The starting design is a 71-residue minibinder that lays two helices and a short strand against its target, a helix-turn-helix transcriptional regulator from Sphingomonadaceae.

Target: MNKVADFDKNAIFAEEALVVDVQIFLNTLMHEKGVSRSDLAKAMGVSRARISQLFSDECTNLTVRLFARAAYALGEKVELDCDHFRLVRERSLSKAMGKAENVWPLWKHVEEEGDKELDVYHDKLLVFLGCEEMEVAA

Starting binder: GKIIITKTEQAEIDERLMQFFRDEVMREIAARGEGKVSNEDVLQIARQARKKTLDILKFIMERTVVVPDNQ

The predicted pose of the binder on its target:
């Protein structure tokens, strides 16, 4: 397929796919939590008709604000993600684990020198590796 | 009674539903011929696939109860 000629078709496909993904997401949360559409409407302060439009197969005007409000009413704060950010995050975790293995001989050396040296090396290594569990005070 | 599924199993079902949606759109475009499908046709095909996808989800939700994983 010609990439220029397919941009609009691929964009429409991506748009409709995201809408159904949001609809599945909200339906699943409601199912897990035992929340009815009437319950959701009440929690959001909107009409049942507005909720029906949200889940309609002809939903044409799903806004980010409406989605966020619905998720919040279900007790969830949604965050954006995509394949690129997921891949970057996964690569960072793999790199940190590899670095930890490479510095393990240094850990043994610190252990032989005493406990106070261990704490200093441990914290510095965790900070250097960028681990989320690394706290300066921890 | 209803079928018991875990939260992990529900997430897998949701992923399969999205794949069903994508496959249904591509199947219909292929059946009509890519050169014969307008932008409006793609929109209508996607909305029909969404209806089918949401109908399947409804069928599953009516017959299942979601429970926490054992962890």
């Amino acid at each position: 397929m010609n990439k220029v000629a397919d941009f609009d078709k691929n964009a429409i496909f991506a748009e409709e796919a995201l809408v159904v993904d949001v609809q599945i997401f909200l339906n699943t949360l409601m199912h897990e939590k035992g929340v009815s559409r009437s319950d959701l409407a009440k929690a959001m302060g909107v009409s049942r008709a507005r909720i029906s439009q949200l889940f309609s197969d002809e939903c044409t005007n799903l806004t980010v604000r409406l989605f966020a409000r619905a998720a919040y009413a279900l007790g969830e704060k949604v965050e954006l993600d995509c394949d690129h950010f997921r891949l970057v995050r996964e690569r960072s975790l793999s790199k940190a684990m590899g670095k930890a293995e490479n510095v393990w001989p240094l850990w043994k050396h610190v252990e032989e020198e005493g406990d106070k040296e261990l704490d200093v090396y441990h914290d510095k290594l965790l900070v250097f590796l960028g681990c989320e569990e690394m706290e300066v005070a921890a | 009674g209803k079928i018991i599924i875990t939260k992990t199993e529900q997430a897998e079902i949701d992923e399969r539903l999205m794949q069903f949606f994508r496959d249904e759109v591509m199947r219909e475009i292929a059946a009509r011929g890519e050169g014969k499908v307008s932008n409006e046709d793609v929109l209508q095909i996607a909305r029909q696939a969404r209806k089918k996808t949401l109908d399947i989800l409804k069928f599953i939700m009516e017959r299942t109860v979601v429970v926490p994983d054992n962890q």

The binder's first helix covers target F13, A17, V20 and I24. Its second runs from target K9 to H31, with binder R47 and R50 forming salt bridges to target E16. All structures and binding outcomes here are computed, and none has been measured. Each trial makes swaps in the binder and is compared with the baseline, the best design so far.

## Trial 1: Position 53

Problem: How does T53->W affect recognition of the target?

Solution: Predicted recognition suffers greatly. Binder T53 rests against target V20, whereas the variant cannot be placed reliably. Tryptophan may be too bulky here.

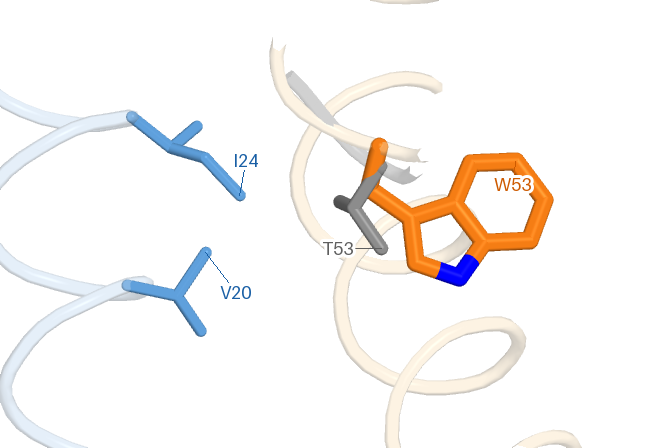
T53->W near target V20 and I24, with the old side chain gray, the new one orange and target residues blue. In every panel, a dashed line is a polar contact in that particular model; some don't hold up in repeat predictions, and the text doesn't count them.

## Trial 2: Positions 47 and 57

Problem: Does R47->F + L57->Y make a better or a worse binder?

Solution: A worse one is predicted, with no dependable pose. Phenylalanine cannot keep the salt bridge to target E16, and tyrosine may crowd target I24 and N27. Either could be responsible.

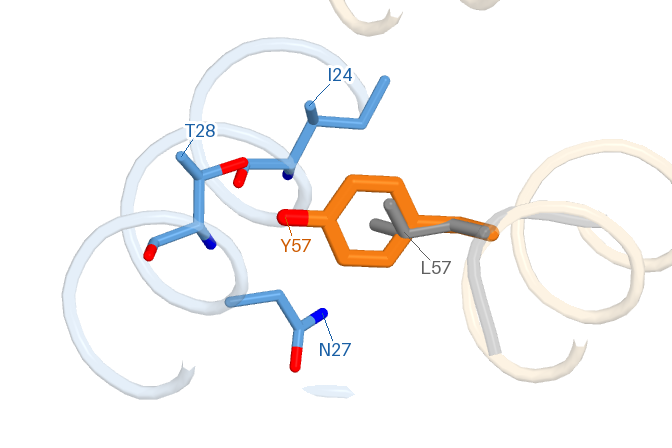
L57->Y near target I24, N27 and T28.

## Trial 3: Positions 51 and 61

Problem: Would K51->V + M61->L hurt the binder's grip?

Solution: No, modelled binding holds steady. Valine still meets target D57, and leucine takes over methionine's contacts with target N27 and H31. With no improvement, the baseline stays.

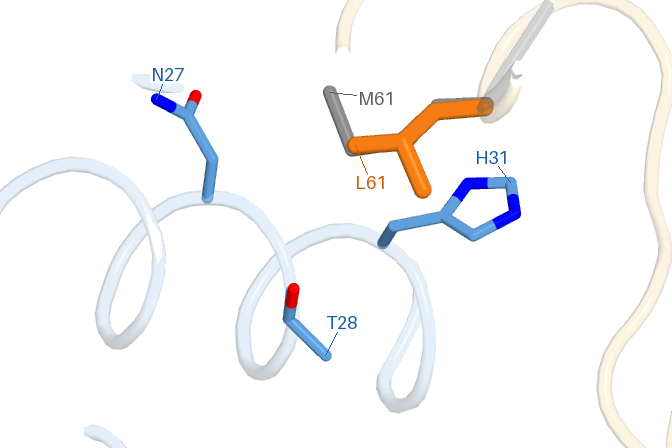
M61->L beside target N27, T28 and H31.

## Trial 4: Positions 21 and 61

Problem: What does F21->I + M61->N do to recognition?

Solution: Predicted recognition suffers. Binder F21 spans target F13, E16, A17 and V20, but isoleucine reaches only V20. Asparagine keeps target H31 and loses N27, and the pose shifts. Reduced coverage at either site may matter.

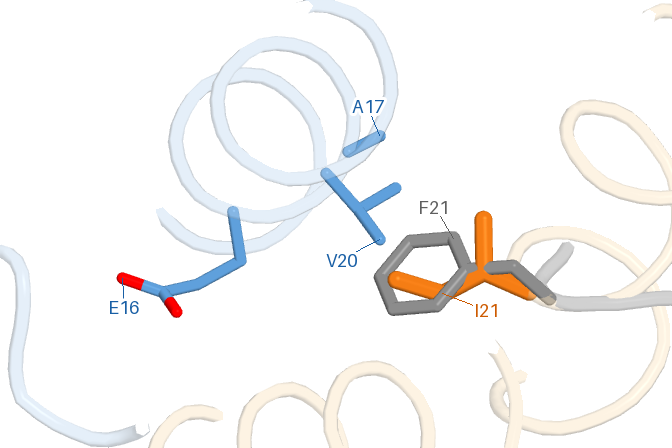
F21->I beside target E16, A17 and V20.

## Trial 5: Positions 21 and 57

Problem: Is the binder better or worse with F21->R + L57->W?

Solution: Much worse, by prediction, and its placement is uncertain. Arginine would bring charge to the largely nonpolar patch around target F13 and V20, while tryptophan may crowd target I24. Their effects cannot be separated.

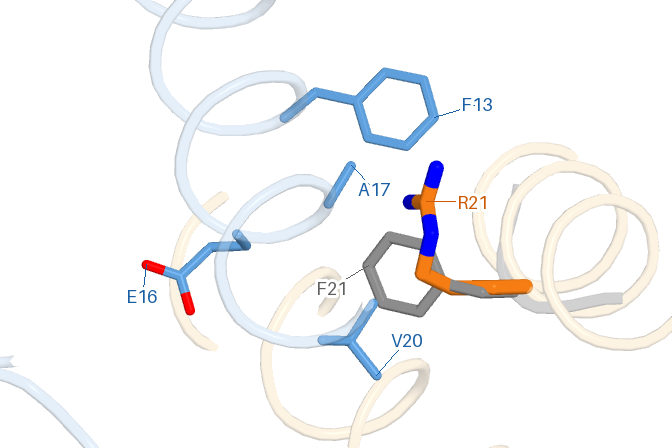
F21->R near target F13, E16, A17 and V20.

## Trial 6: Positions 14 and 21

Problem: Would D14->A + F21->Y loosen the grip?

Solution: Yes, binding is expected to weaken. Alanine cannot make aspartate's hydrogen bond to target T28. Tyrosine keeps target A17 and V20 but loses F13 and E16, so an aromatic ring alone does not guarantee the same fit.

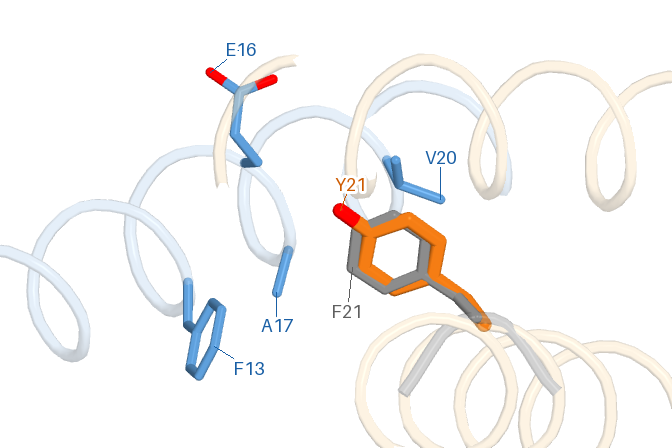
F21->Y with target F13, E16, A17 and V20.

## Trial 7: Positions 46 and 50

Problem: How does recognition respond to A46->Y + R50->H?

Solution: It declines in the model. Tyrosine reaches target I12, F13 and the K9 backbone, and the pose shifts. Histidine hydrogen-bonds to target E16 and Q23 but gives up arginine's salt bridge to E16 and its bond to the D57 backbone. The gains apparently fail to compensate.

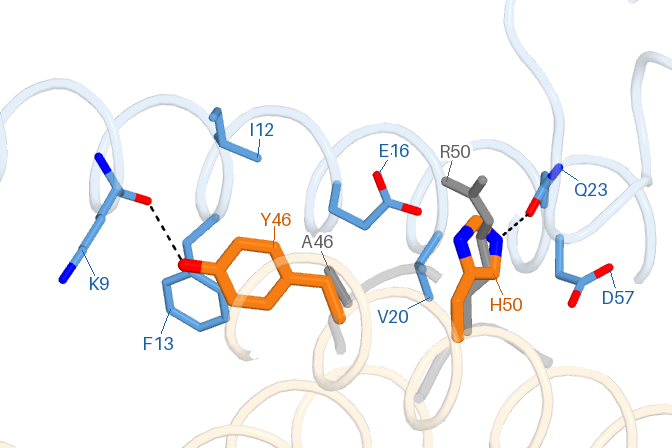
A46->Y + R50->H among target K9, I12, F13, E16, V20, Q23 and D57.

## Trial 8: Position 7

Problem: Does K7->R give a better or a worse binder?

Solution: Neither; the prediction stays comparable. Lysine only grazes target E32, while arginine forms a salt bridge with it. At the interface's edge, water may compete too well for that pairing to help. The baseline stays.

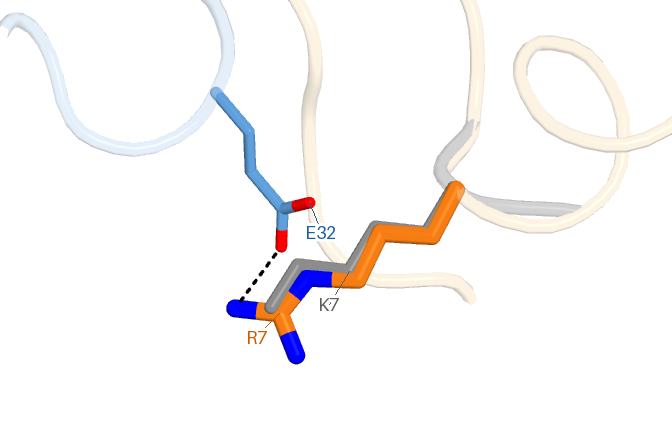
K7->R beside target E32.

## Trial 9: Position 11

Problem: Would A11->Q hurt the grip?

Solution: No, predicted binding improves, and this becomes the baseline. Alanine has no consistent contact, while the longer glutamine brushes target T28 and E32. The pose shifts and binder K7 settles against target E32, but such light contacts do not fully explain the gain.

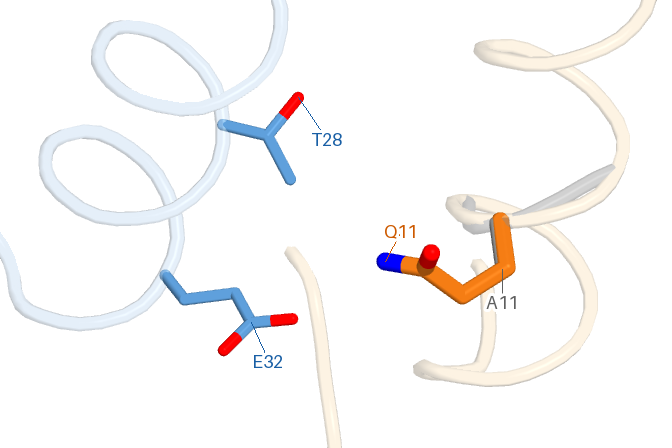
A11->Q near target T28 and E32.

## Trial 10: Positions 16 and 57

Problem: What is the effect of R16->G + L57->Q on recognition?

Solution: Predicted recognition improves, and both swaps join the baseline. Glutamine keeps leucine's contacts with target I24 and N27, and its amide adds hydrogen bonds to N27, T28 and the I24 backbone. A slender polar side chain seems to suit this partly polar site. Glycine only skims target W107, but the pose shifts and binder L17 meets target I24, so neither swap earns sole credit.

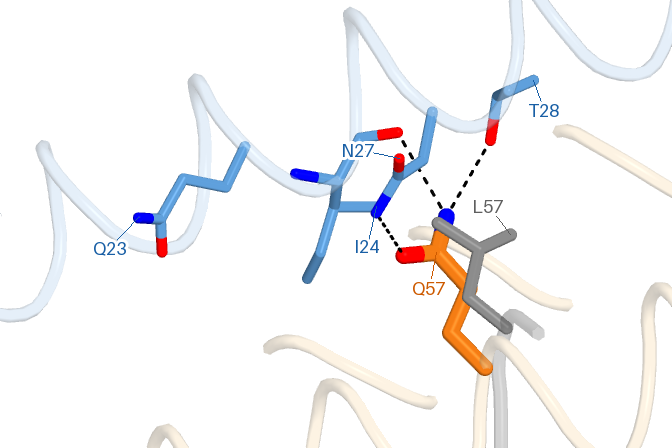
L57->Q with target Q23, I24, N27 and T28.

## Trial 11: Positions 18 and 21

Problem: Does M18->R + F21->W leave the binder better or worse?

Solution: Better, in the model, and both swaps carry forward. Tryptophan covers target F13, E16, A17 and V20 as phenylalanine does, with a broader ring. Arginine gives up methionine's contacts with target A17, V20 and I24, keeping only D21, whose negative charge may suit it. As the pose shifts, binder R50 gains a hydrogen bond to target Q23. The benefit belongs to the pair.

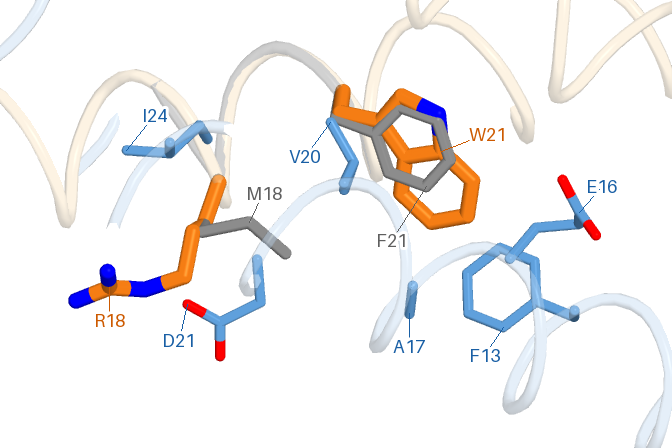
M18->R + F21->W with target F13, E16, A17, V20, D21 and I24.

## Trial 12: Positions 16 and 50

Problem: Would G16->A + R50->Y weaken the grip?

Solution: Yes, the predicted loss is large. Binder position 16 has no lasting contact either way. Tyrosine hydrogen-bonds to target E16 but loses arginine's salt bridge and its bonds to target Q23 and the D57 backbone. As with histidine, losing the charge is a plausible cause, though not an isolated one.

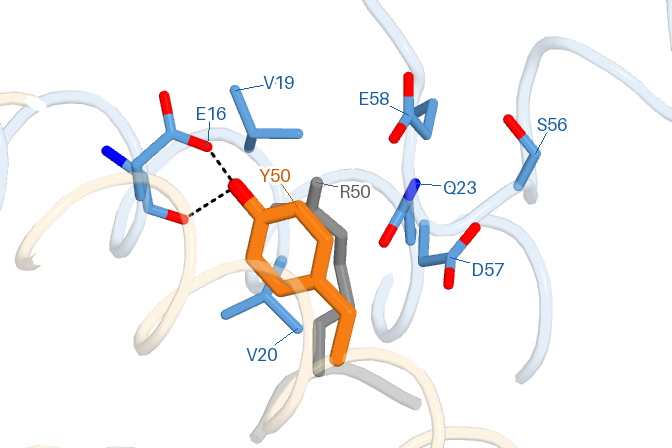
R50->Y among target E16, V19, V20, Q23, S56, D57 and E58.

## Trial 13: Position 7

Problem: How does K7->Y change recognition?

Solution: Computed recognition looks essentially the same, so the baseline stays. Tyrosine leans on target E32 more than lysine does, but as with arginine, closer contact here seems to add little.

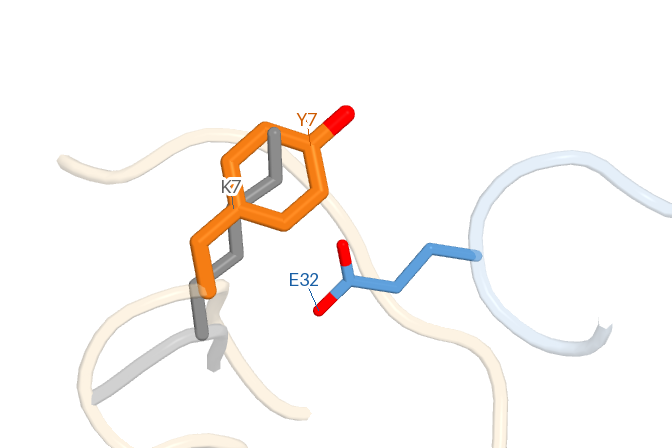
K7->Y beside target E32.

## Trial 14: Positions 42 and 43

Problem: Does V42->W + L43->K make a better or a worse binder?

Solution: A worse one is expected. Tryptophan keeps target K9 but trades I12 for F13, and lysine keeps I12 but loses E16 despite their opposite charges. The pose shifts, and binder N39 loses its hydrogen bond to target K9. The original nonpolar pair probably fits better.

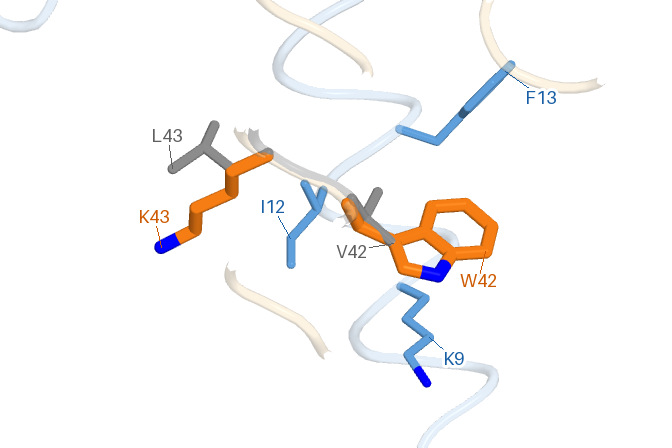
V42->W + L43->K near target K9, I12 and F13.

## Trial 15: Positions 12 and 65

Problem: Would E12->I + V65->R hurt the grip?

Solution: Yes, modelled binding weakens. Isoleucine grazes target Y121 and L125, where glutamate has no stable contact, and arginine, like valine, hardly reaches target H31. The pose shifts, but these contacts do not explain the loss.

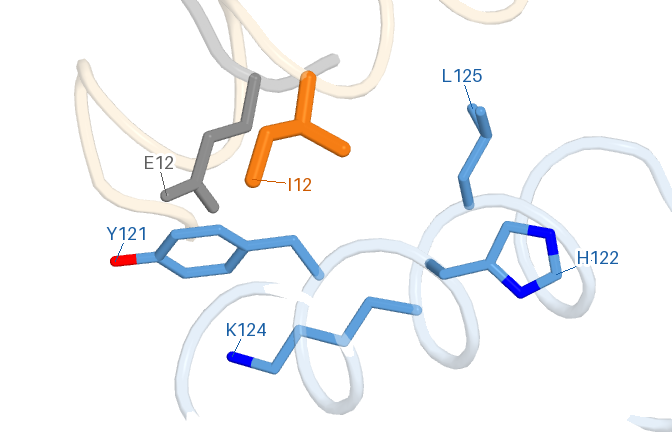
E12->I near target Y121, H122, K124 and L125.

## Trial 16: Positions 14 and 54

Problem: What happens to recognition with D14->M + L54->H?

Solution: It is predicted to suffer. Methionine still touches target I24 and T28 but, like alanine, lacks the hydrogen bond to T28. Histidine gains a bond to target Q23 while binder R50 loses its own, so this may be merely an exchange.

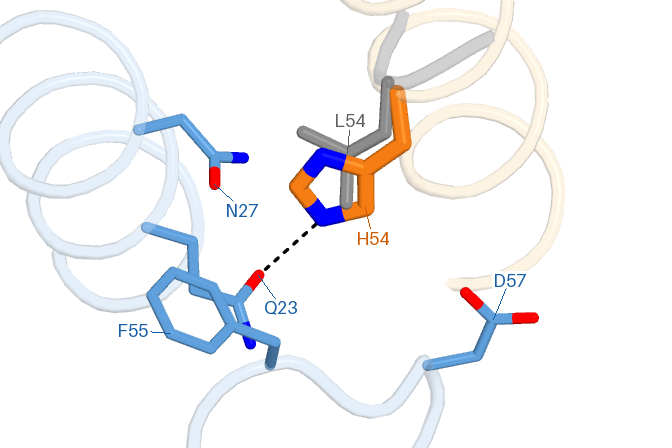
L54->H with target Q23, N27, F55 and D57.

## Trial 17: Positions 46 and 53

Problem: Is the binder better or worse with A46->H + T53->Y?

Solution: Far worse, by prediction, with no trustworthy pose. In the baseline, binder A46 sits against target E16, and binder T53 lies just beside target V20 and I24. Rings at either position have accompanied earlier losses, which suggests limited room.

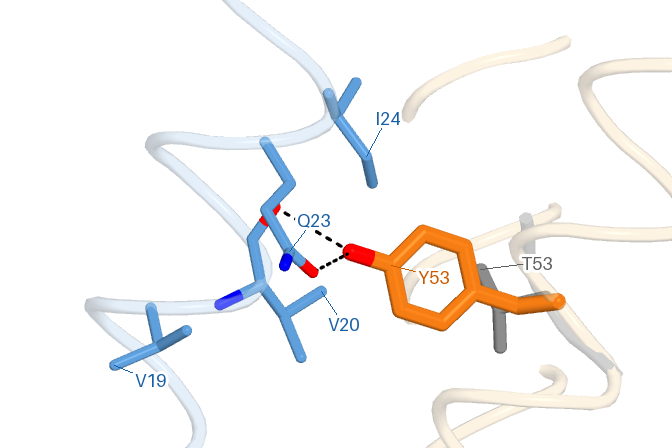
T53->Y near target V19, V20, Q23 and I24.

## Trial 18: Position 3

Problem: Would I3->F hurt the grip?

Solution: No, binding is expected to hold steady. Neither side chain makes persistent contact with the target, and the baseline stays.

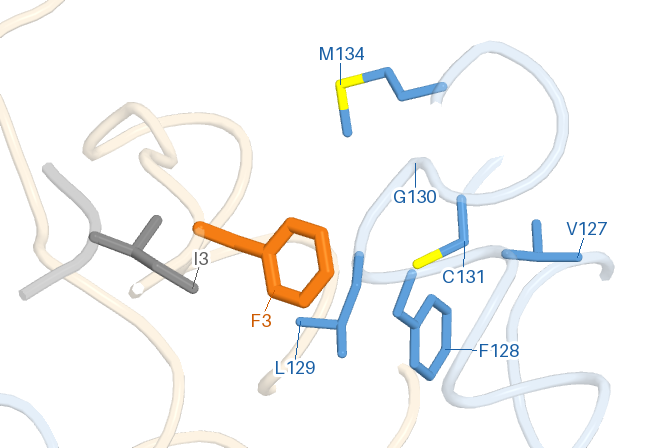
I3->F with target V127, F128, L129, G130, C131 and M134.

## What this target wants

The best design comes from trial 11 and carries A11->Q + R16->G + M18->R + F21->W + L57->Q. It is predicted to bind far better than the start, with a confidently modelled interface.

Final binder: GKIIITKTEQQEIDEGLRQFWRDEVMREIAARGEGKVSNEDVLQIARQARKKTLDIQKFIMERTVVVPDNQ

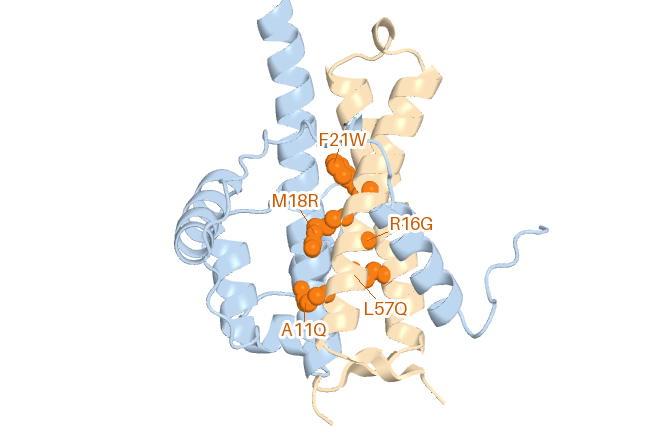
The final complex, with the target pale blue, the binder pale orange and side chains changed from the start as orange spheres.

The predictions favor a broad, largely nonpolar ring at binder position 21, covering target F13 through V20, with tryptophan doing best alongside binder R18. They favor arginine at binder 50 to link target E16, Q23 and the D57 backbone. Around target T28, they favor polar binder residues: D14 and Q57 for hydrogen bonds, and Q11 at the rim. Binder V42 and L43 are best kept nonpolar against target I12, and methionine or leucine serves at binder 61.

They argue against rings at binder 46, 50, 53 and 57, and against isoleucine, arginine or tyrosine at 21, although of these only tryptophan at 53 is tested alone. The swaps tried at binder 3 and 7 bring no predicted gain.